Side-chain swaps in a minibinder against a DoxX family protein

The target was a DoxX family protein from Sphaerobacteraceae.

Target sequence: MATLPIVGGGPTARMLRRQFFRRQARRQRMMRLAPLPLRITSGLIMMKHGQPKLFGEAKESFPGVVASLGVPEAETVARGISSLEFFGGLAMMAGLFTRPLALLFAGEFAYIVFKMKSDKGFSAYEFDLALLGSFLSLLLTGGGAGSLDRVLFGRWRA

Starting binder sequence: DEDRADRRLARRIARLAIKQAETLIRINQIESYLARNGGRLSPETRRELEEERRALARSLVEDVLAVA

Folding the sequences together gives this model.
Amino acid sequence: MATLPIVGGGPTARMLRRQFFRRQARRQRMMRLAPLPLRITSGLIMMKHGQPKLFGEAKESFPGVVASLGVPEAETVARGISSLEFFGGLAMMAGLFTRPLALLFAGEFAYIVFKMKSDKGFSAYEFDLALLGSFLSLLLTGGGAGSLDRVLFGRWRA
Amino acid sequence: DEDRADRRLARRIARLAIKQAETLIRINQIESYLARNGGRLSPETRRELEEERRALARSLVEDVLAVA
């Protein structure tokens, strides 16, 4: 249970109340900033994965990968996934639509870990697992400080 | 005042995100050019392009640190 500072009017009591509020303000600032490093690094990684699929050497081969999963309209789905990774990664970094994007990316990496790589050894999926954990964390926290969600939609949604 | 600082931080991060997207696109352009034309390039020209690619890759991390 959280405790209130000692109530009183003496110099010691005032000092303790000031320390309590300063510590609480610092804690709240740190909690709001905590998602930022994760948002930046995971967003960059997603852009890096999407860029070659959308603009680069994987553009022509990635639809074949999607088709091998039995997905109809593989070309359209592949373009959608590639666009989500690149533009979603950009938006994630800026903290725009953080919770919806975190959910979609967590779903993507859950599929990779549990459906595609689970029987290939821990080294094969350890990176993907870390990203899954990262996106689950961002889903819980939202974008935090320095996010477009907070600027555009206010503190109660970010 | 805190809200103003938060908006400034959000703008800085958004600019970083756009710059990093541009950097990734530029890296891919260099890689694609080398893949298509690498055998026809002089060793000096190839070296210069590879140095540019590596410098761009370093800037992705350096720019993150500079925002802090």

All structures were computed rather than measured, so every effect on binding is a prediction.

1. The first variant combined D3N, R7A, A17R and L60E. In the binder's first helix, D3 had formed a salt bridge with target R155, R7 had lain against target V151 and A17 against target M93; L60, in the second helix, had met target L44. With these swaps in place, predicted binding was far worse. No reliable pose emerged. Placing charges against nonpolar residues may have been costly, but no swap was isolated.

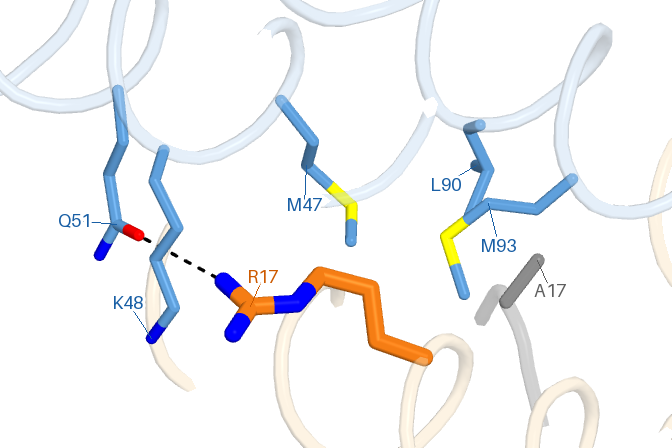
Binder A17R near target M47, L90 and M93, with the old side chain gray, the new one orange and target residues blue. The close-ups each come from a single predicted structure, whose polar contacts are dashed; some don't hold up in repeat predictions, and the text doesn't count them.

2. L16V shortened a first-helix leucine that rested on target M93. The swap seemed to do little to predicted binding, and the baseline was kept. Valine only grazed M93, and binder V67 replaced I13 against target I40, which may have compensated.

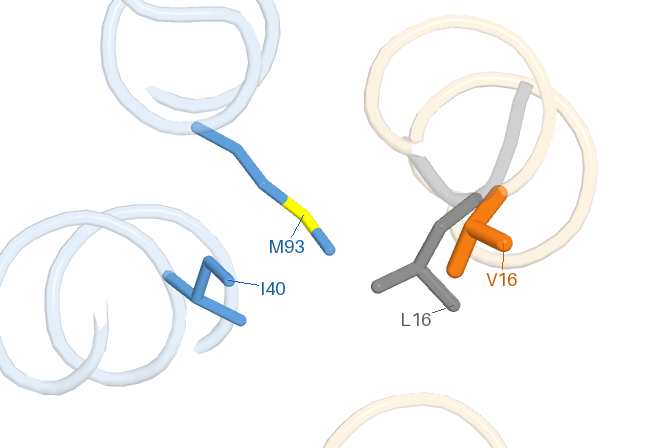
Binder L16V with target I40 and M93.

3. I13S replaced a first-helix isoleucine nestled among target L36, I40 and M93. With serine introduced, computed affinity fell. Serine merely brushed these residues, although binder L9 gained contact with L36. A small polar group probably covered this hydrophobic patch poorly.

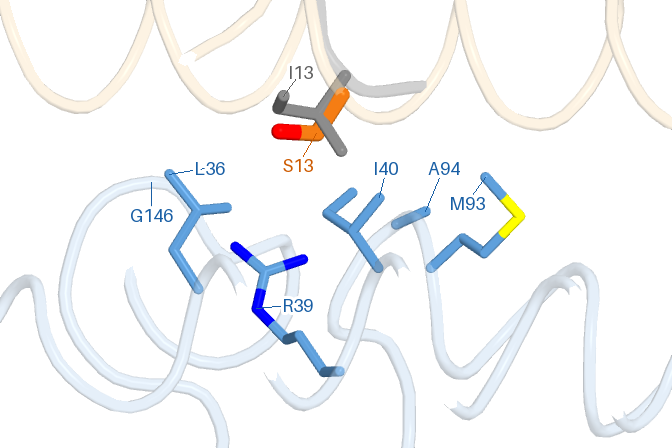
Binder I13S with target L36, I40 and M93.

4. This variant carried A10Y, I13Y, Q20F and I25K. Binder A10 had sat against target G146, I13 on its hydrophobic patch and Q20 against target L44 and M93, while I25 had skimmed target Q51 and F86. The resulting binder was predicted to bind far worse and had no dependable pose. The added aromatic rings may have crowded the helix face, though their individual effects were unresolved.

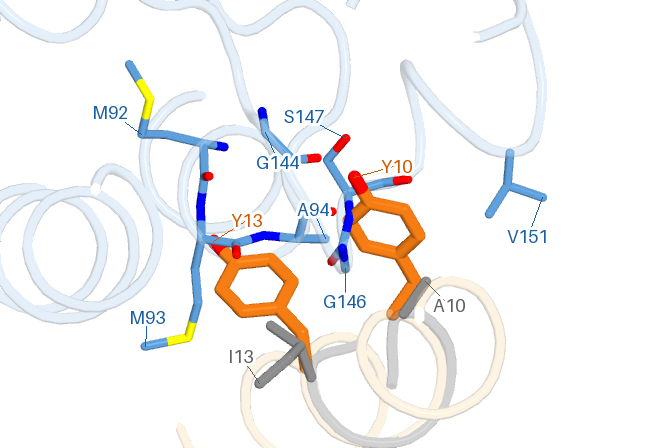
Binder I13Y and A10Y, laid onto the baseline pose, near target M93, A94 and G146.

5. D6N, A21P, L24A and V64T were made together. Binder D6 had hydrogen-bonded to the target's G146 backbone and paired with its R150. Binder A21 had touched target F86, L24 target M47 and K48, and V64 target I40. The swaps appeared to hurt predicted binding severely, and the model could not place the binder with confidence. A helix-breaking proline, a lost charge and reduced hydrophobic surface were all possible causes.

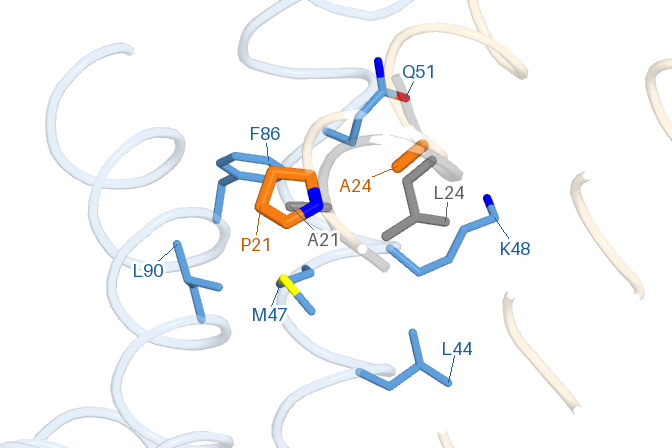
Binder L24A and A21P, laid onto the baseline pose, near target M47, K48 and F86.

6. The variant combined D3N, R7M, I13W and I25E. Binder D3 had paired with target R155, R7 had met target V151, I13 had covered target L36, I40 and M93, and I25 had lain at the edge of target Q51 and F86. Modelled affinity dropped sharply, and no trustworthy pose was found. Tryptophan may have been too large for the patch, but the accompanying charge changes could also have been responsible.

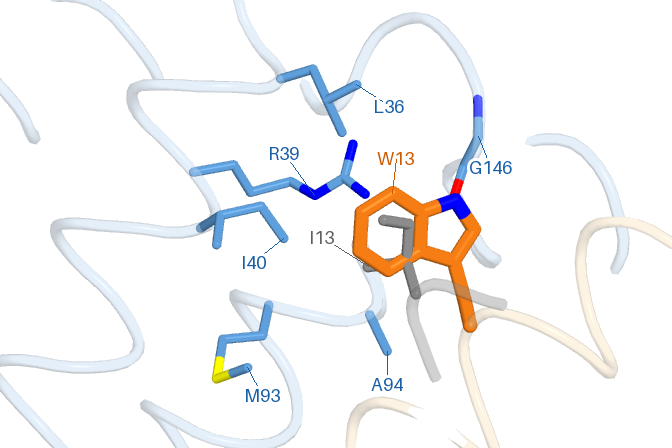
Binder I13W with target L36, I40 and M93.

7. D6L removed the binder aspartate that engaged the target's R150 and G146 backbone. With leucine in place, the binder was expected to bind far worse, and its position became uncertain. Leucine's side chain can form neither a salt bridge nor a hydrogen bond, so this single swap suggested that those polar links anchored the start of the helix.

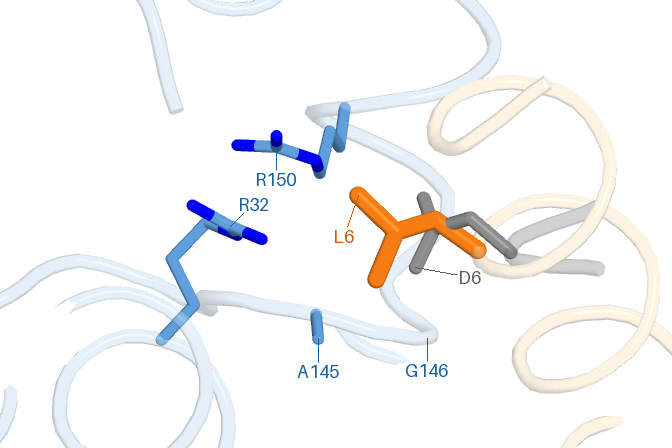
Binder D6L, laid onto the baseline pose, near target R32, G146 and R150.

8. N28S shortened a first-helix asparagine that touched target Q51 and hydrogen-bonded to target E57. The swap seemed to help predicted binding, and the variant became the baseline. Serine hydrogen-bonded to Q51 instead and lay against target F55. Binder L9 reached target L36, A21 reached target L90, and L24 gained a backbone hydrogen bond with Q51. The smaller side chain probably let the helix settle closer.

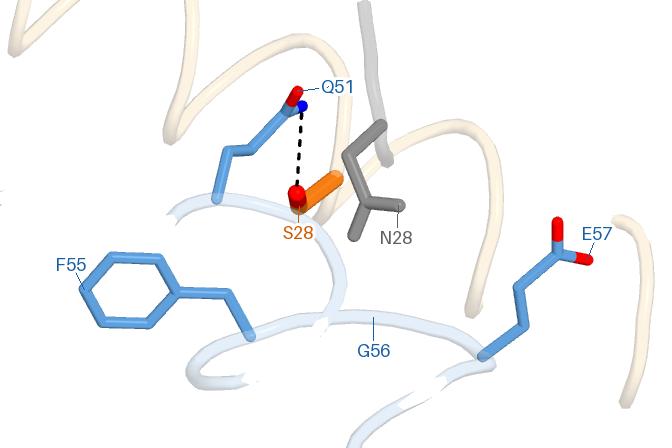
Binder N28S with target Q51, F55 and E57.

9. L24F, S28G, G39D and A57F were introduced together. Binder L24 had contacted target M47, K48, Q51 and F86, and S28 target Q51 and F55; binder G39 and A57 had no lasting partners. Computed affinity held roughly steady, leaving the baseline unchanged. Binder F24 added target L44, F57 met target K48, and E31 hydrogen-bonded to Q51, which G28 only grazed. These gains may have been offset as binder I13, Q20 and I25 lost target I40, L44 and F86, respectively.

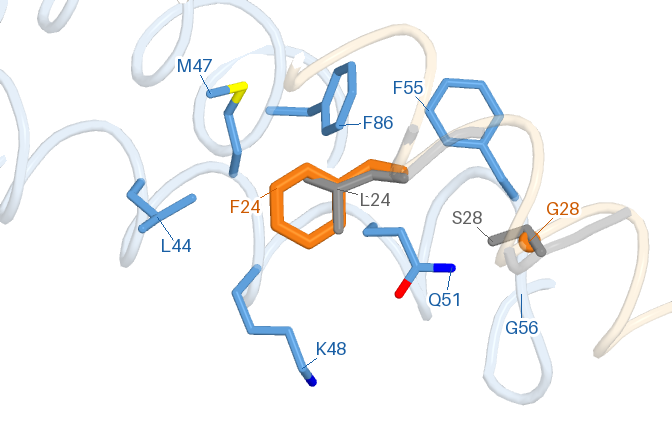
Binder L24F and S28G with target L44, M47, K48, Q51, F55 and F86.

10. This variant carried L24T, I27Y, S28K and E31T, all near target Q51. Binder L24 and S28 had hydrogen-bonded to it, L24 through the backbone, while I27 and E31 had only skimmed it. With these swaps, predicted binding was much poorer and no convincing pose remained. Less hydrophobic bulk at 24 or a long lysine at 28 might have been unsuitable, but neither was tested alone.

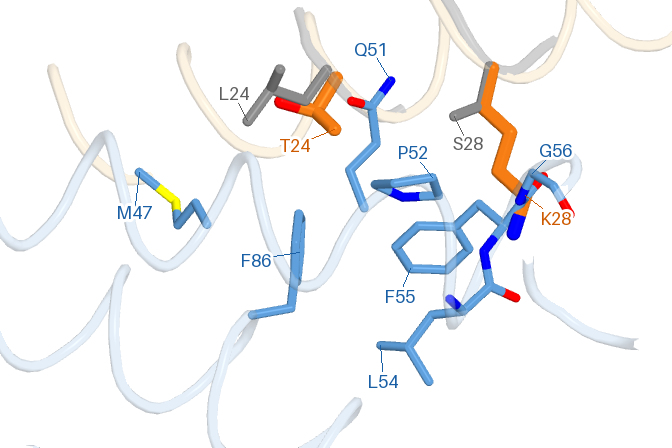
Binder L24T and S28K, laid onto the baseline pose, near target M47, Q51, F55 and F86.

11. Q20S, L24F, R26K and S28G were combined. Binder Q20 had touched target L44 and M93, L24 the site around target M47 and F86, and S28 target Q51 and F55; R26 had no regular partner. The swaps appeared to improve predicted binding, and all were carried into the new baseline. Binder S20 kept M93, and F24 lay against target M47, K48, Q51 and F86. G28 made only slight contact, but binder E31 hydrogen-bonded to Q51 and S32 met target G56, while I13 lost target I40 and M93. Since L24F and S28G had brought no net gain in variant 9, their context apparently mattered. Serine at 20 may have made room for the ring, although this was not isolated.

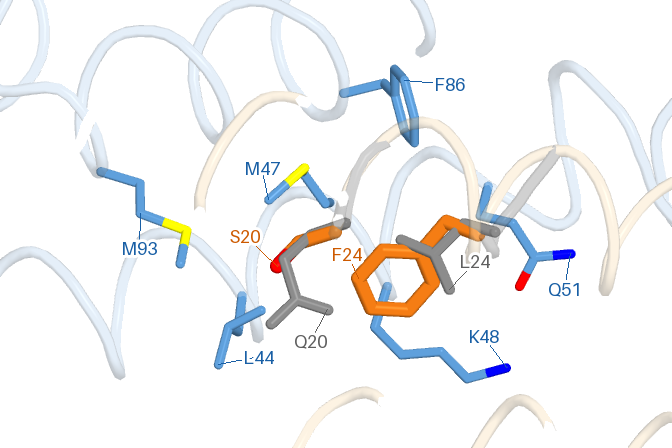
Binder L24F and Q20S with target M47, K48, Q51, F86 and M93.

12. The variant combined E2F, L9A, A14F and A35G. Binder E2 had formed a salt bridge with target R32, and L9 had rested on target G146. Binder A14 had grazed target A94 and L148, and A35 target E57. Modelled affinity fell steeply. Binder positions 2, 9 and 35 held no stable contacts, S20 and S32 lost their partners, and F14 lay against target A110 and F114, outside the original site. The binder seemed to have shifted, perhaps through lost anchoring or added bulk.

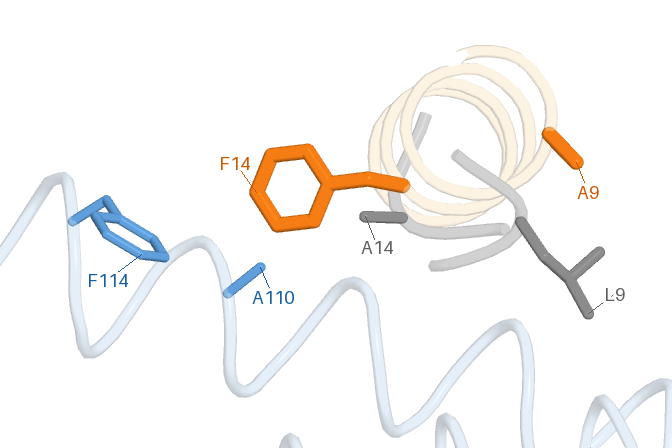
Binder A14F and L9A, with the old binder laid onto the new pose, and target A110 and F114.

13. A21L enlarged a binder alanine that sat against target F86 and L90. With leucine there, the binder was predicted to bind far worse. Leucine kept both partners, and new contacts appeared earlier in the helix, but binder A17 lost target M93, I25 lost F86 and S32 lost target G56. Despite suiting the nonpolar surroundings, the larger side chain probably wedged the helix away.

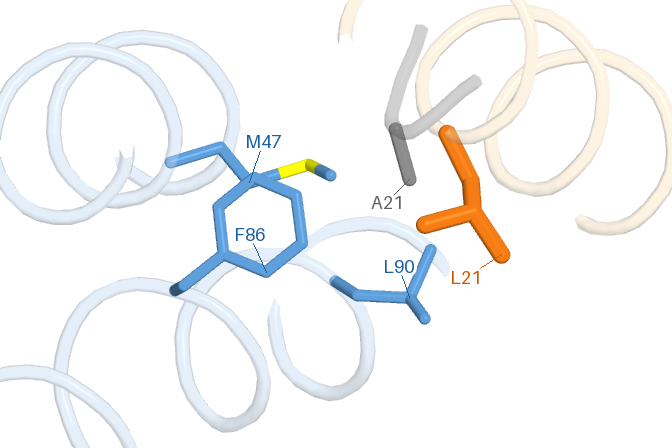
Binder A21L with target M47, F86 and L90.

14. I13S was repeated on the current baseline, where the isoleucine's only firm partner was target L36. The swap seemed to hurt predicted binding, as it had before. Serine made only glancing contacts. Binder L16 reached target I40 and A17 target L90, while I25 lost target F86 and S32 traded target G56 for a hydrogen bond to the target's F55 backbone. Hydrophobic bulk at 13 apparently still mattered.

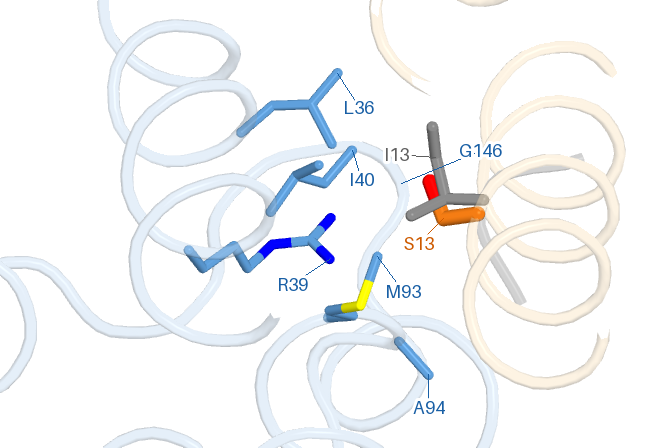
Binder I13S with target L36, R39, I40 and M93.

15. R4D reversed the charge of a first-helix residue with no persistent target contact. With aspartate introduced, computed affinity was about unchanged, and the baseline stood. Aspartate also found no partner, which probably explained the tolerance.

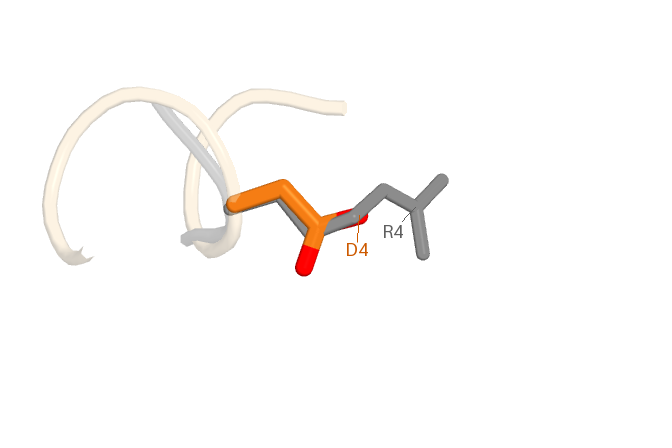
Binder R4D, with no target residue close enough to be drawn.

16. S20D, F24R, I27K and L60F were made together. Binder S20 had touched target M93, F24 had lain among target M47, K48, Q51 and F86, and I27 had brushed Q51; L60 no longer had a regular partner. This binder was expected to bind far more weakly. Binder D20 met target L44 and M47, and R24 kept the ring's partners. Binder A10 and I13 gained contacts, but S32 lost target G56 and V64 lost target I40. Charges against nonpolar residues, with arginine also beside target K48, were a plausible but unisolated cause.

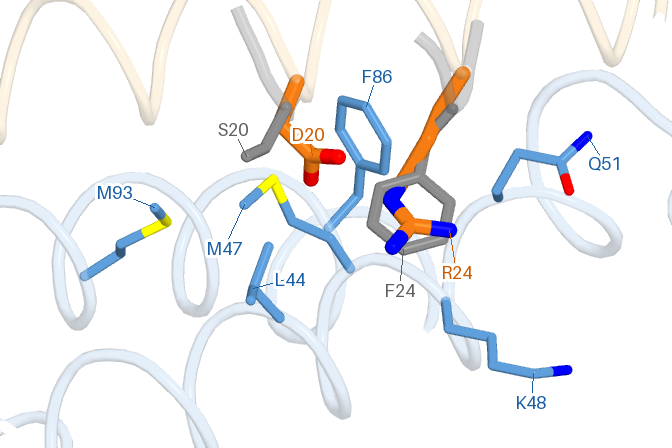
Binder F24R and S20D with target L44, M47, K48 and F86.

17. Q29K replaced a binder glutamine that only skimmed target F55. The swap appeared to make little difference to predicted binding and was not kept. Lysine touched F55 just as lightly, suggesting a peripheral position able to accept a charge.

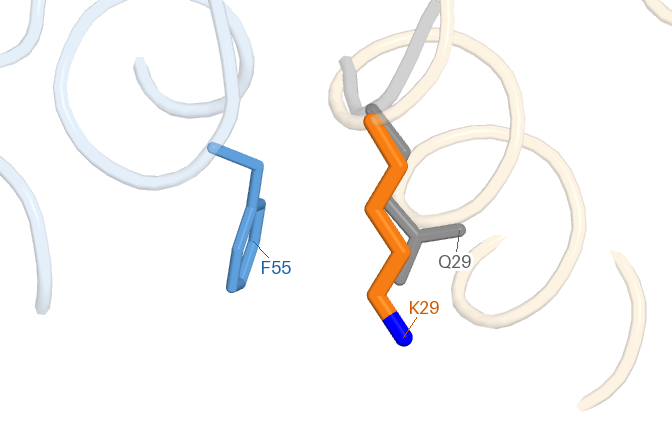
Binder Q29K with target F55.

18. A21R placed arginine where the binder's alanine met target F86 and L90. Modelled affinity fell sharply. Arginine retained both partners and binder I13 regained target I40, but binder I25 again lost F86, and S32 exchanged target G56 for a hydrogen bond to the target's F55 backbone. Because uncharged leucine had fared similarly, size was the likelier problem.

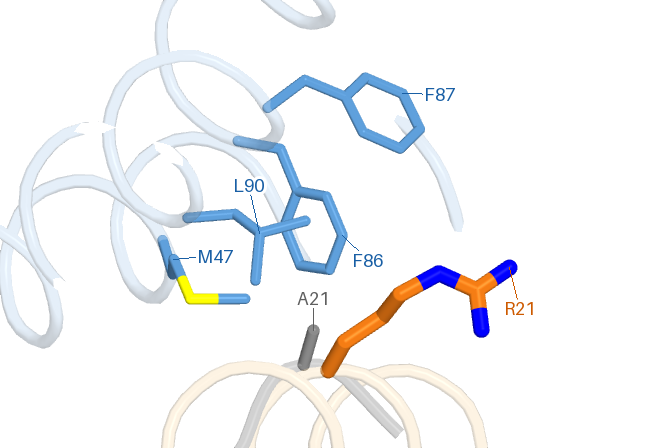
Binder A21R with target M47, F86, F87 and L90.

The best design was variant 11, which differed from the start by Q20S, L24F, R26K and N28G, the last by way of serine. It had a confidently modelled interface and was predicted to bind far better than the starting binder.

Final binder sequence: DEDRADRRLARRIARLAIKSAETFIKIGQIESYLARNGGRLSPETRRELEEERRALARSLVEDVLAVA

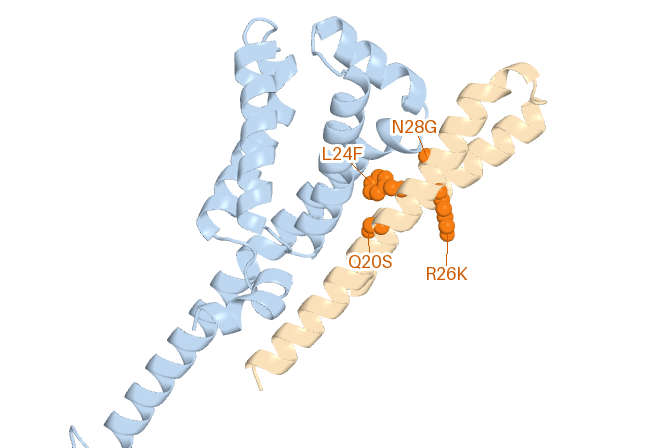
The final complex, with the target pale blue, the binder pale orange and the side chains that differ from the start as orange spheres.

The predictions favored a binder whose first helix lay closely along the target's hydrophobic surface, with polar links at both ends. Single swaps gave the firmest guidance: aspartate at binder position 6 for target R150 and the G146 backbone, a hydrophobic side chain such as isoleucine at 13 for target L36, alanine at 21 against target F86 and L90, and a small residue at 28 near target Q51 and F55. Serine at 20, phenylalanine at 24 and glycine at 28 were favored only in combination. Binder E2 and E31 supplied further polar links to target R32 and Q51, and V64 covered target I40, but their separate value was untested. Binder positions 4, 16 and 29 tolerated the swaps tried. The predictions argued against a nonpolar residue at 6, serine at 13 and bulk at 21, and, less certainly, against large rings at 10, 13 and 14 or charges at 17, 20 and 24.